Q: How does an antibody cover a surface where greasy side chains sit among arginines and acids? It must bury the first without leaving the charges unpaired. The target is the DUF4911 domain-containing protein from Syntrophotalea acetylenica, and the binder is an antibody Fv.
Target sequence: MLDKRWYVVSRRDIGYLRFILESYDGLLFMRTVDAATGTIEVGFHPSRRQDALALLHALSDEVGLAPADPPRLTDPPVV
Starting heavy and light chains: VH: QVQLQESGPGLVKPSETLSLTCSVSGGSISASVWTWIRQPPGKGLEWVGYILLFGLTKYNPSLKSRITISVAPSKNHFSLELTSMTAADTAVYYCARLTRSEDADSDYWGQGTLVTVSS VL: DIVMTQSPVSLPVTPGEPASISCNSSQSLLYDEGNRLLDWYLQKPGQSPKLMIYLASERAFGVPDRFSGSGSGTDFTLKISRVEAEDVGVYYCMQFLKLPLTFGPGTRVDIK

Predicted structure:
Amino acid sequence: MLDKRWYVVSRRDIGYLRFILESYDGLLFMRTVDAATGTIEVGFHPSRRQDALALLHALSDEVGLAPADPPRLTDPPVV
Amino acid sequence: QVQLQESGPGLVKPSETLSLTCSVSGGSISASVWTWIRQPPGKGLEWVGYILLFGLTKYNPSLKSRITISVAPSKNHFSLELTSMTAADTAVYYCARLTRSEDADSDYWGQGTLVTVSS
Amino acid sequence: DIVMTQSPVSLPVTPGEPASISCNSSQSLLYDEGNRLLDWYLQKPGQSPKLMIYLASERAFGVPDRFSGSGSGTDFTLKISRVEAEDVGVYYCMQFLKLPLTFGPGTRVDIK
């Protein structure tokens, strides 16, 4: 199971951030959860957590990553 | 303001190795896309490769076996080595910091250095 | 590799008049719901390239508002509403979606 973290970032920076993060083959996986607000999800394997978080921390000054809450789970009708 | 400056030889003999250094001032080598781009005289731009945090490198497949890009953070430099030079490698070589941050930082490019391959 | 093409190859312009440059990519540069990973650079004579437009339509820092960019997933346009003498040089588009990063062959803008 992937560990996941959520961030809000400027919409203009999403493409650049994806470009950077995807350069680290298999370290972490990014997707846009809400393009309008700039909310992204970053997933990584627990065995790579320290490396993945170190990369995200190092990028936060350049890209302005703001930690965000997990998306709400109220949409699924079954839970 | 970040400034970049290439340094290295302007003339390289065929089959020898080109070694260029990019000096970074006005900022530290940190998270960013530290890049080499070249331009043969009278021609367009070609991406050579870049280096990211933790020493991750990505190289143009057309040059991959001949390229080494490295960083010396304590000296605030990053470097290009390109082995087995031929006349086709004659170009102006640029170092650059590529960024798309909203914080109004833009790309920073060195002035470029001409490298000629001749005997 | 994503192949980038540009037209025209050369564009003579009269100061004060508009100019338009086209760029085409061999694959869609659409990343997500509105982001197109296409940049425009200007290389003035004897200088290094300077980023003018990123994300197809966003002006880089310090770029005058007479420059604008637009485009679809594969077809992109750079417009200069009123050309000035300082706008002379070669304009390159570049895709920032996939490695290797690739540039268009350039469009030379000169004053008539």
């Amino acid at each position: 199971m992937l560990d996941k973290r959520w961030y809000v970032v400027s919409r203009r920076d999403i493409g650049y951030l994806r470009f950077i993060l995807e350069s680290y083959d298999g370290l972490l996986f990014m997707r846009t959860v809400d393009a309008a607000t700039g909310t992204i999800e970053v997933g990584f394997h627990p065995s790579r957590r320290q490396d993945a978080l170190a990369l995200l921390h190092a990028l936060s000054d350049e890209v302005g990553l703001a930690p965000a809450d997990p998306p709400r789970l109220t949409d699924p009708p079954v839970v | 303001q970040v400034q970049l400056q290439e340094s290295g030889p302007g003339l390289v003999k065929p089959s020898e190795t080109l070694s260029l250094t990019c000096s970074v001032s006005g900022g530290s080598i940190s998270a960013s896309v530290w890049t080499w781009i070249r331009q043969p005289p009278g021609k367009g731009l070609e991406w050579v490769g870049y280096i990211l945090l933790f020493g991750l490198t990505k190289y143009n497949p057309s040059l991959k076996s001949r390229i080494t890009i490295s960083v010396a953070p304590s000296k605030n430099h990053f470097s290009l080595e390109l082995t087995s030079m031929t006349a086709a490698d004659t170009a102006v070589y640029y170092c650059a910091r590529l960024t798309r941050s909203e914080d109004a930082d833009s790309d920073y490019w060195g002035q470029g250095t001409l490298v000629t391959v001749s005997s | 590799d994503i192949v980038m093409t540009q037209s025209p190859v050369s564009l003579p312009v009269t100061p004060g008049e508009p100019a338009s440059i086209s760029c085409n990519s061999s694959q869609s540069l659409l990343y997500d719901e509105g982001n197109r990973l296409l940049d425009w650079y200007l290389q003035k004579p004897g200088q290094s390239p300077k980023l003018m437009i990123y994300l197809a339509s966003e002006r880089a820092f310090g770029v005058p508002d007479r420059f604008s960019g637009s485009g679809s997933g594969t077809d992109f346009t750079l417009k200069i509403s009123r050309v000035e003498a300082e706008d002379v040089g070669v304009y390159y588009c570049m895709q920032f979606l996939k490695l290797p990063l690739t540039f268009g062959p350039g469009t030379r803008v000169d004053i008539k």

A: Both the structures and the verdicts on binding here are computed, and nothing has been measured. Residues are numbered sequentially along each chain, not by an antibody scheme. Each round tests its swaps on the parent, the best design so far.

Q: Say we engineer heavy p.Arg100Ser with light p.Tyr54Phe into the binder. Gain, loss, or no real change in binding?

A: Loss, by prediction, so the parent stays. In the parent, heavy Arg100 (CDR-H3) lies against target Tyr16, while light Tyr54, a framework residue, only grazes target Arg12. The altered interface isn't modelled firmly enough to compare contacts. Serine's shorter side chain may cover Tyr16 less well, but the two swaps can't be separated.

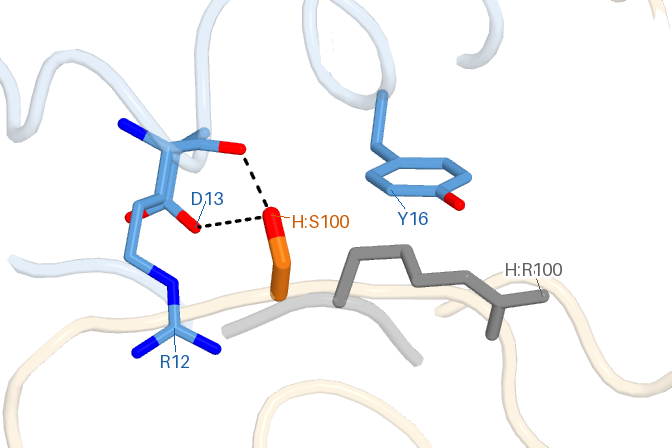
Heavy p.Arg100Ser near target Arg12, Asp13 and Tyr16, with the old side chain gray, the new one orange and the target's residues blue. In every panel, a dashed line is a polar contact in that particular model; the description keeps to bonds found in a majority of the models.

Q: What happens to binding if we go with heavy p.Glu102Ser/p.Asp103Asn?

A: It is predicted to improve, and both swaps join the parent. In CDR-H3, heavy Glu102 hydrogen-bonds target Ser10 but sits close to target Asp13, another acid. Ser102 gives up the Ser10 bond, keeps its backbone bond to Asp13 and adds a side-chain one. Asn103 only skims the target around Glu62, much as Asp103 did. Relief of acid-acid repulsion is a likely reason.

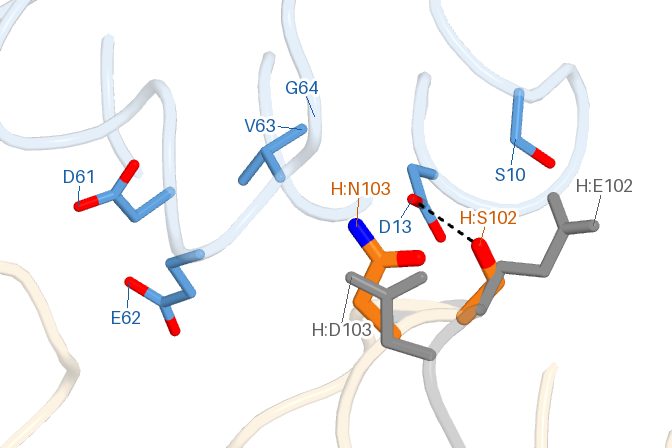
Heavy p.Glu102Ser/p.Asp103Asn near target Ser10, Asp13, Asp61, Glu62, Val63 and Gly64.

Q: In what direction, if any, would heavy p.Phe54Ile with light p.Leu55Trp move binding to the target?

A: Downward, the model expects, and neither swap is kept. Heavy Phe54 (CDR-H2) covers target Ala54 and Leu55, and light Leu55 (CDR-L2) rests on target Arg12. The new interface is too uncertain to show what replaces those contacts, so the cause stays open.

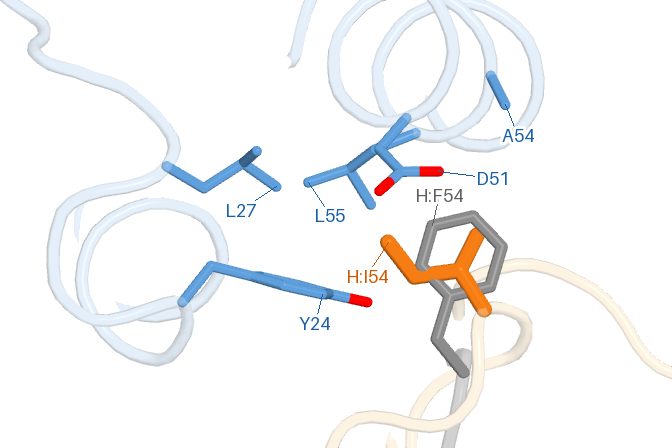
Heavy p.Phe54Ile near target Tyr24, Leu27, Asp51, Ala54 and Leu55.

Q: Does heavy p.Leu53Tyr/p.Leu56Val improve complementarity at the interface with the target?

A: Yes, binding is predicted to improve, and this pair enters the parent. Both sites are in CDR-H2. Tyr53 keeps the backbone hydrogen bond to target Tyr24 and the contact with target Ala58, but leaves target Leu55. Val56 still touches Tyr24 and lets go of target Ser23. These contacts shrink if anything, so they don't explain the gain.

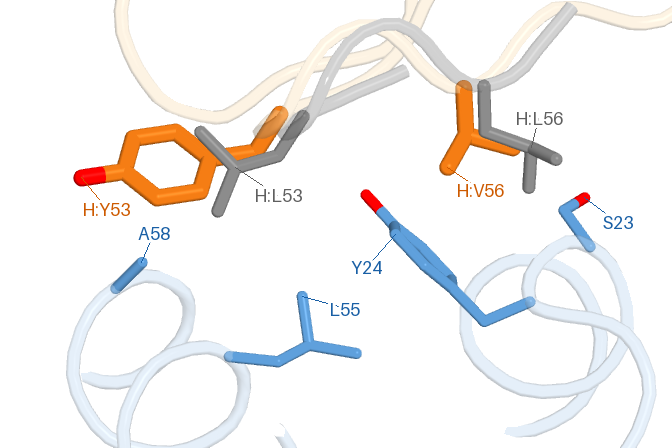
Heavy p.Leu53Tyr/p.Leu56Val near target Ser23, Tyr24, Leu55 and Ala58.

Q: Say we engineer heavy p.Leu52Met/p.Thr99Ser and light p.Asn35Ile into the binder. Gain, loss, or no real change?

A: A predicted gain, and all three become part of the parent. In CDR-H2, Leu52 touches only target Tyr24, whereas Met52 also reaches target Ile20 and Ser23. In CDR-H3, Ser99 keeps threonine's hydrogen bond to target Glu62. In CDR-L1, Ile35 trades a bond to the backbone of target Arg11 for contact with target Ile14. More greasy contact probably helps, though no single swap can claim the credit.

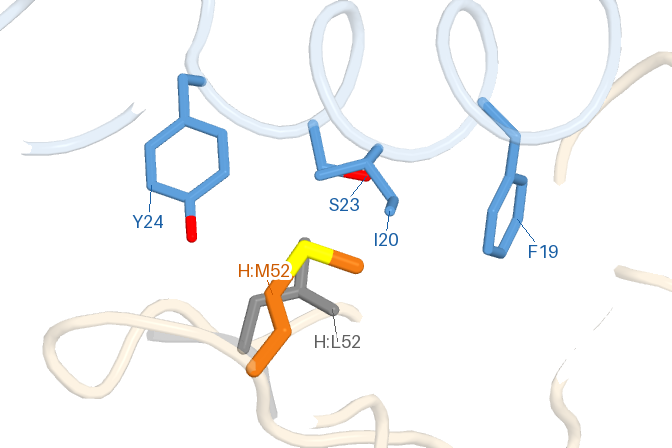
Heavy p.Leu52Met near target Phe19, Ile20, Ser23 and Tyr24.

Q: What happens to binding if we go with heavy p.Tyr53Ala/p.Ser102Lys and light p.Leu97Glu?

A: It gets weaker, according to the prediction, and the parent is unchanged. Heavy Tyr53 now covers target Ile20, Leu55, Ala58 and Leu59 and hydrogen-bonds Glu62; Ala53 retains only the backbone bond to Tyr24. Lys102 loses the side-chain bond to target Asp13 without forming a salt bridge. In CDR-L3, Glu97 exchanges a backbone bond to target Arg18 for a salt bridge. The lost tyrosine surface is the likeliest cost.

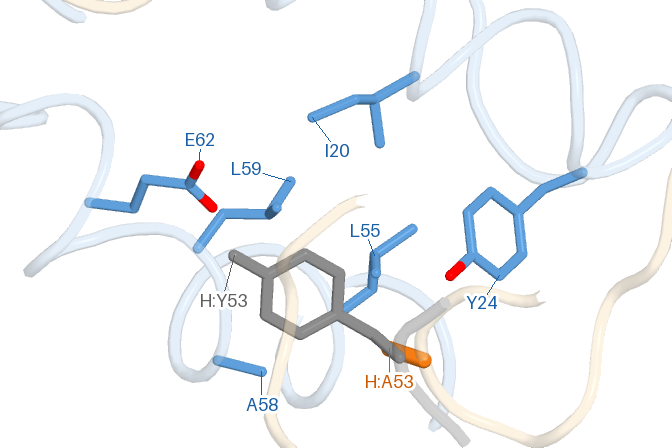
Heavy p.Tyr53Ala near target Ile20, Tyr24, Leu55, Ala58, Leu59 and Glu62.

Q: In what direction, if any, would heavy p.Ala31Tyr with light p.Leu97Gln move binding?

A: Downward, as modelled, so both are dropped. Heavy Ala31 (CDR-H1) has no steady contact, and Tyr31 gains target Ala58. Light Gln97 bonds target Arg18 through its side chain instead of its backbone. Meanwhile heavy Ser32 loses its bond to target Glu62, and light Phe96 loses both target Tyr16 and a backbone bond to Arg18. Those losses may outweigh the new contact.

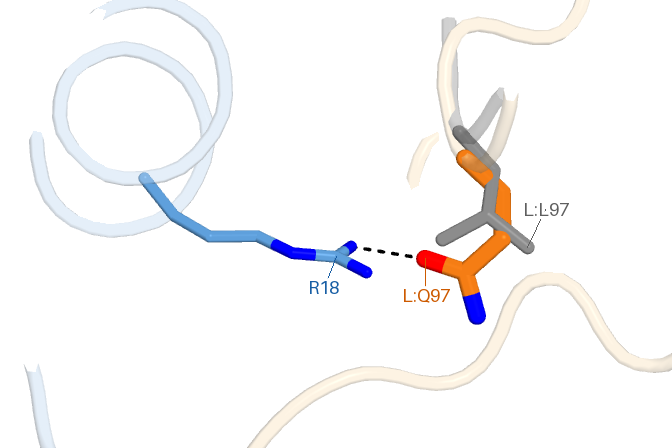
Light p.Leu97Gln near target Arg18.

Q: Does heavy p.Asn103Val with light p.Tyr31His improve complementarity at the interface?

A: No, binding is predicted to worsen, and the parent stands. Heavy Asn103 has come to hydrogen-bond the backbone of target Asp61 and Glu62, and Val103 merely brushes that area. Light His31 (CDR-L1) stays against target Arg18 and adds a hydrogen bond, but light Phe96 and Leu97 lose their backbone bonds to Arg18. Valine's side chain can't hydrogen-bond, which probably hurts.

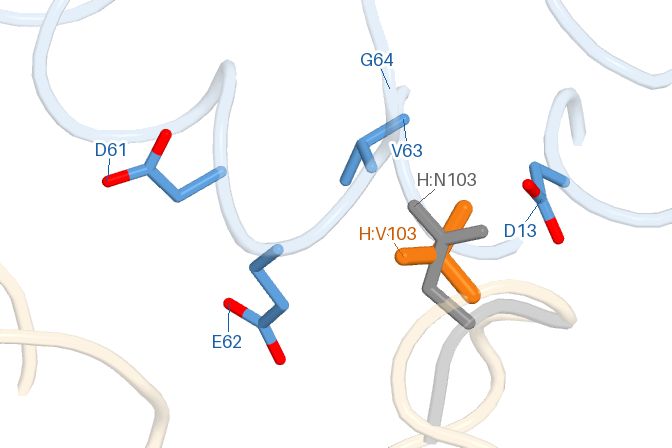
Heavy p.Asn103Val near target Asp13, Asp61, Glu62, Val63 and Gly64.

Q: Say we engineer heavy p.Ser102Thr and light p.Leu101Met into the binder. Gain, loss, or no real change?

A: Loss, in the computed ranking, and neither is adopted. Heavy Thr102 keeps both of serine's bonds to target Asp13, and light Met101 (CDR-L3) settles more firmly on target Phe19. The losses fall elsewhere: heavy Asn103 releases the Glu62 backbone, light Glu58 leaves target Arg12, and light Phe96 leaves Tyr16. Why these swaps would cause that isn't clear.

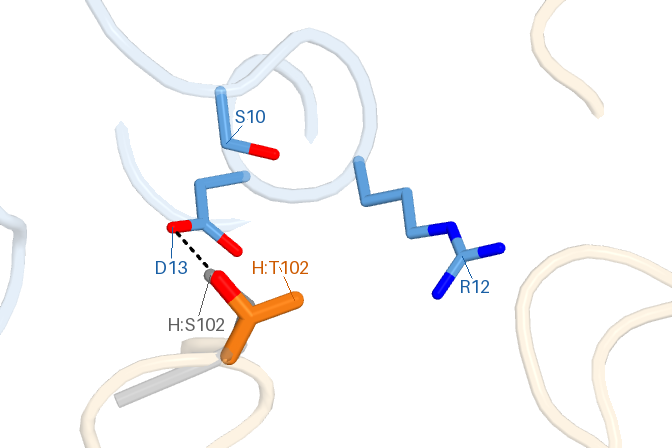
Heavy p.Ser102Thr near target Ser10, Arg12 and Asp13.

Q: What happens to binding if we go with heavy p.Tyr50Met and light p.Tyr31Asp?

A: It improves, the prediction says, and both carry forward. Heavy Met50 (CDR-H2) stays on target Phe19 but gives up tyrosine's hydrogen bond to Ser23. Light Asp31 leaves target Arg18 and only skims Ile14 and Gly15. Elsewhere, heavy Lys58 gains a bond to the Ser23 backbone and light Glu33 one to target Thr32. These new polar contacts may compensate, but the swaps aren't isolated.

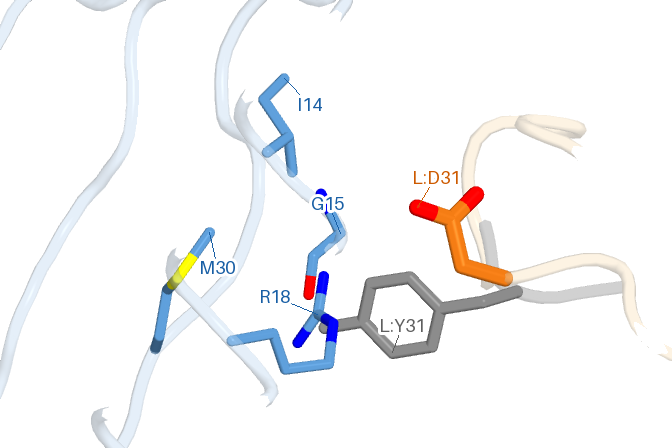
Light p.Tyr31Asp near target Ile14, Gly15, Arg18 and Met30.

Q: In what direction, if any, would light p.Leu37Met/p.Tyr54Gln move binding?

A: No clear direction; it is expected to stay about level, and the parent is kept. Met37 (CDR-L1) holds the same contact with target Gly15 as leucine. Gln54 loses tyrosine's hydrogen bond to target Arg12, apparently at little cost.

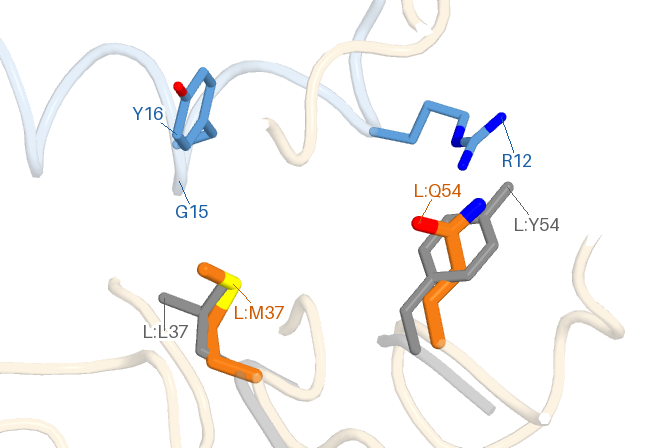
Light p.Leu37Met/p.Tyr54Gln near target Arg12, Gly15 and Tyr16.

Q: Does heavy p.Phe54Leu with light p.Leu37Tyr/p.Phe96Trp improve complementarity at the interface?

A: Yes, predicted binding improves, and the trio enters the parent. Heavy Leu54 keeps target Ala54 and Leu55 but drops Ala58. Light Tyr37 still rests on Gly15. In CDR-L3, Trp96 covers Gly15 as well as phenylalanine's partners, Tyr16 and Phe19. Light Asp31 now forms a salt bridge with Arg18. Tryptophan's larger aromatic surface plausibly contributes, but the three arrive together.

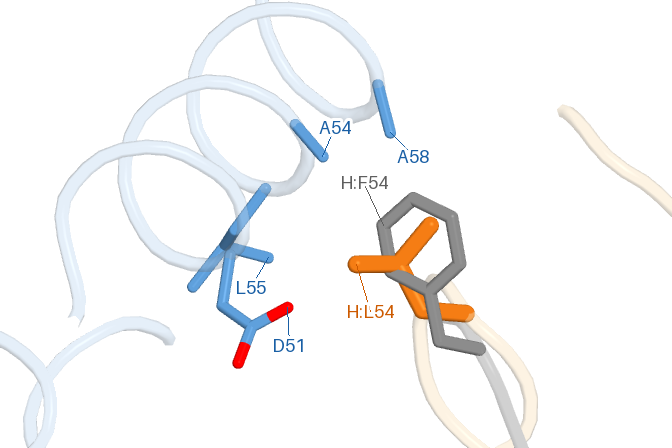
Heavy p.Phe54Leu near target Asp51, Ala54, Leu55 and Ala58.

Q: Say we engineer heavy p.Ile29Val and light p.Glu33Asp into the binder. Gain, loss, or no real change?

A: No real change is predicted, and the parent remains. Heavy residue 29 (CDR-H1) has no steady contact either way. Light Asp33 (CDR-L1) keeps glutamate's salt bridge with Arg18 and side-chain bond to Thr32, while losing the Thr32 backbone bond. Keeping the negative charge may be why little shifts, even though light Asp32 and Glu58 lose salt bridges to Arg18 and Arg12.

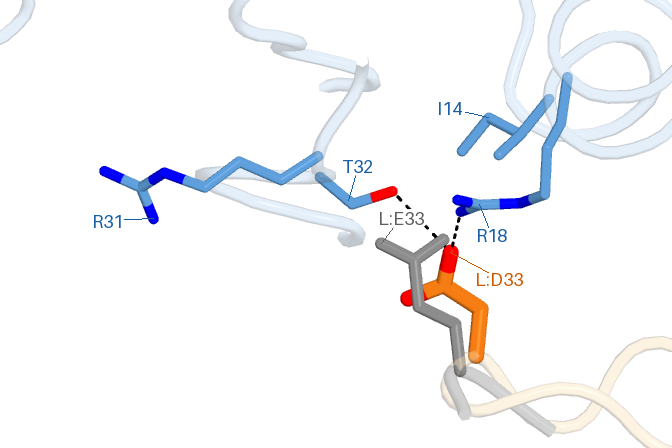
Light p.Glu33Asp near target Ile14, Arg18, Arg31 and Thr32.

Q: What happens to binding if we go with heavy p.Ser101Gly and light p.Glu33Arg?

A: Nothing much; it is modelled as roughly unchanged, and the parent stays. Heavy Gly101 (CDR-H3) loses Ser101's contacts with Tyr16 and Glu62 but makes a backbone bond to Arg12. Light Arg33 gives up the salt bridge with Arg18, keeps a bond to Thr32 and gains Ile14. Heavy Lys58 also loses its contacts with Ser23's backbone and Asp25, while heavy Tyr53 gains Tyr16. Gains and losses seem to balance.

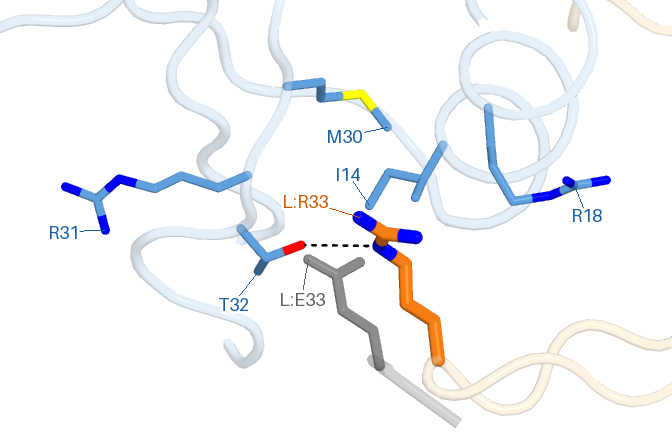
Light p.Glu33Arg near target Ile14, Arg18, Met30, Arg31 and Thr32.

Q: In what direction, if any, would heavy p.Val33Tyr/p.Lys58Asp/p.Arg100Ser move binding?

A: Downward, and by a large margin in the prediction, so none is kept. Tyr33 (CDR-H1) gains contact with Tyr16, and Ser100 still touches it. Asp58 (CDR-H2) keeps a hydrogen bond to Ser23, but lysine's salt bridge with target Asp25 is gone. Placing an acid near that acid is the likeliest fault, though the round doesn't isolate it.

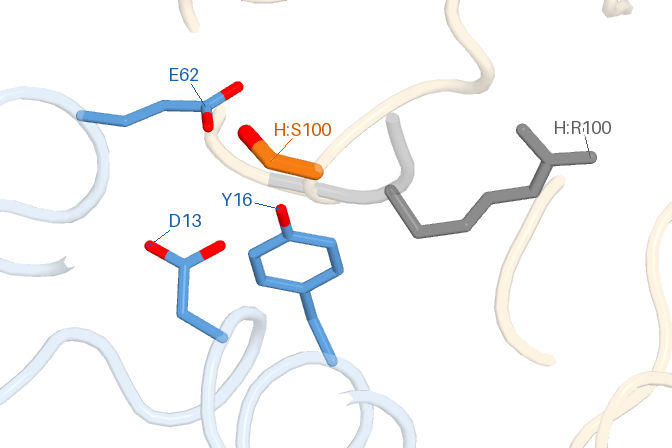
Heavy p.Arg100Ser near target Asp13, Tyr16 and Glu62.

Q: Does heavy p.Tyr53Met/p.Ser101Val with light p.Asp32Ala improve complementarity at the interface?

A: No, binding is predicted to worsen, and the parent holds. Heavy Met53 keeps tyrosine's greasy contacts but not its hydrogen bond to Glu62. Val101 likewise stays in place without serine's bond to the Glu62 backbone. Light Ala32 (CDR-L1) can't make aspartate's salt bridge with Arg18. Lost polar pairing is the common thread.

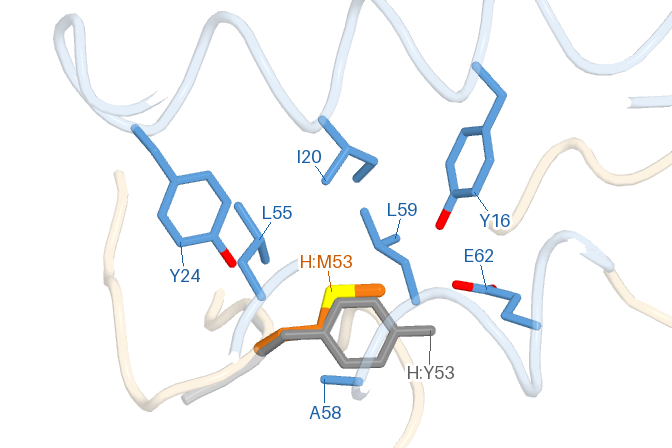
Heavy p.Tyr53Met near target Tyr16, Ile20, Tyr24, Leu55, Ala58, Leu59 and Glu62.

Q: Which design ends up best?

A: The parent set by heavy p.Phe54Leu with light p.Leu37Tyr/p.Phe96Trp, carrying every earlier swap that was kept. It is predicted to bind far better than the start.
Final heavy and light chains: VH: QVQLQESGPGLVKPSETLSLTCSVSGGSISASVWTWIRQPPGKGLEWVGMIMYLGVTKYNPSLKSRITISVAPSKNHFSLELTSMTAADTAVYYCARLSRSSNADSDYWGQGTLVTVSS VL: DIVMTQSPVSLPVTPGEPASISCNSSQSLLDDEGIRYLDWYLQKPGQSPKLMIYLASERAFGVPDRFSGSGSGTDFTLKISRVEAEDVGVYYCMQWLKLPLTFGPGTRVDIK

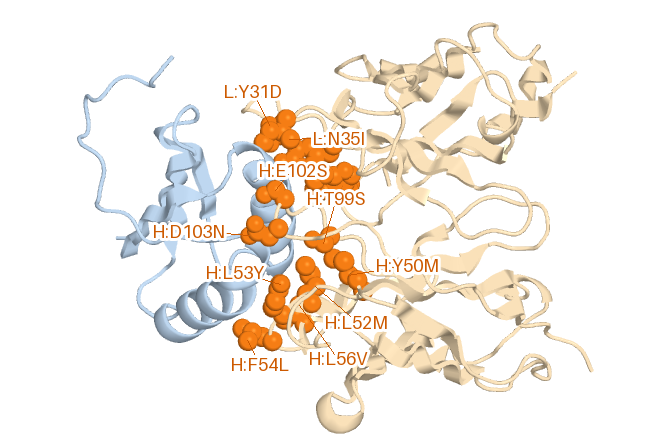
The whole final complex, target pale blue and binder pale orange, with side chains that differ from the start as orange spheres.

Q: So what does this target want from a binder?

A: The predictions favor a greasy core with polar pairing around it. On the heavy chain, Met50, Met52 and Leu54 cover Phe19, Ile20, Tyr24, Ala54 and Leu55. Position 53 favors tyrosine, which offers both surface and a bond to Glu62; alanine and methionine both came in losing rounds. On the light chain, Ile35, Tyr37 and Trp96 suit Ile14, Gly15, Tyr16 and Phe19.

Around that core, small polar residues look best at heavy 102 and 103, facing Asp13 and Glu62. Lysine at heavy 58 answers Asp25, and light Asp31 and Asp32 answer Arg18. Light 33 is more forgiving, since aspartate and arginine each left binding about level in mixed rounds.

What to avoid, on this evidence, is an acid beside Asp13 or Asp25, or a greasy swap that gives up a hydrogen bond near Glu62. Heavy Arg100 also looks worth keeping, since serine there fell in both its rounds. Most swaps were tested in company, so these are leanings rather than rules.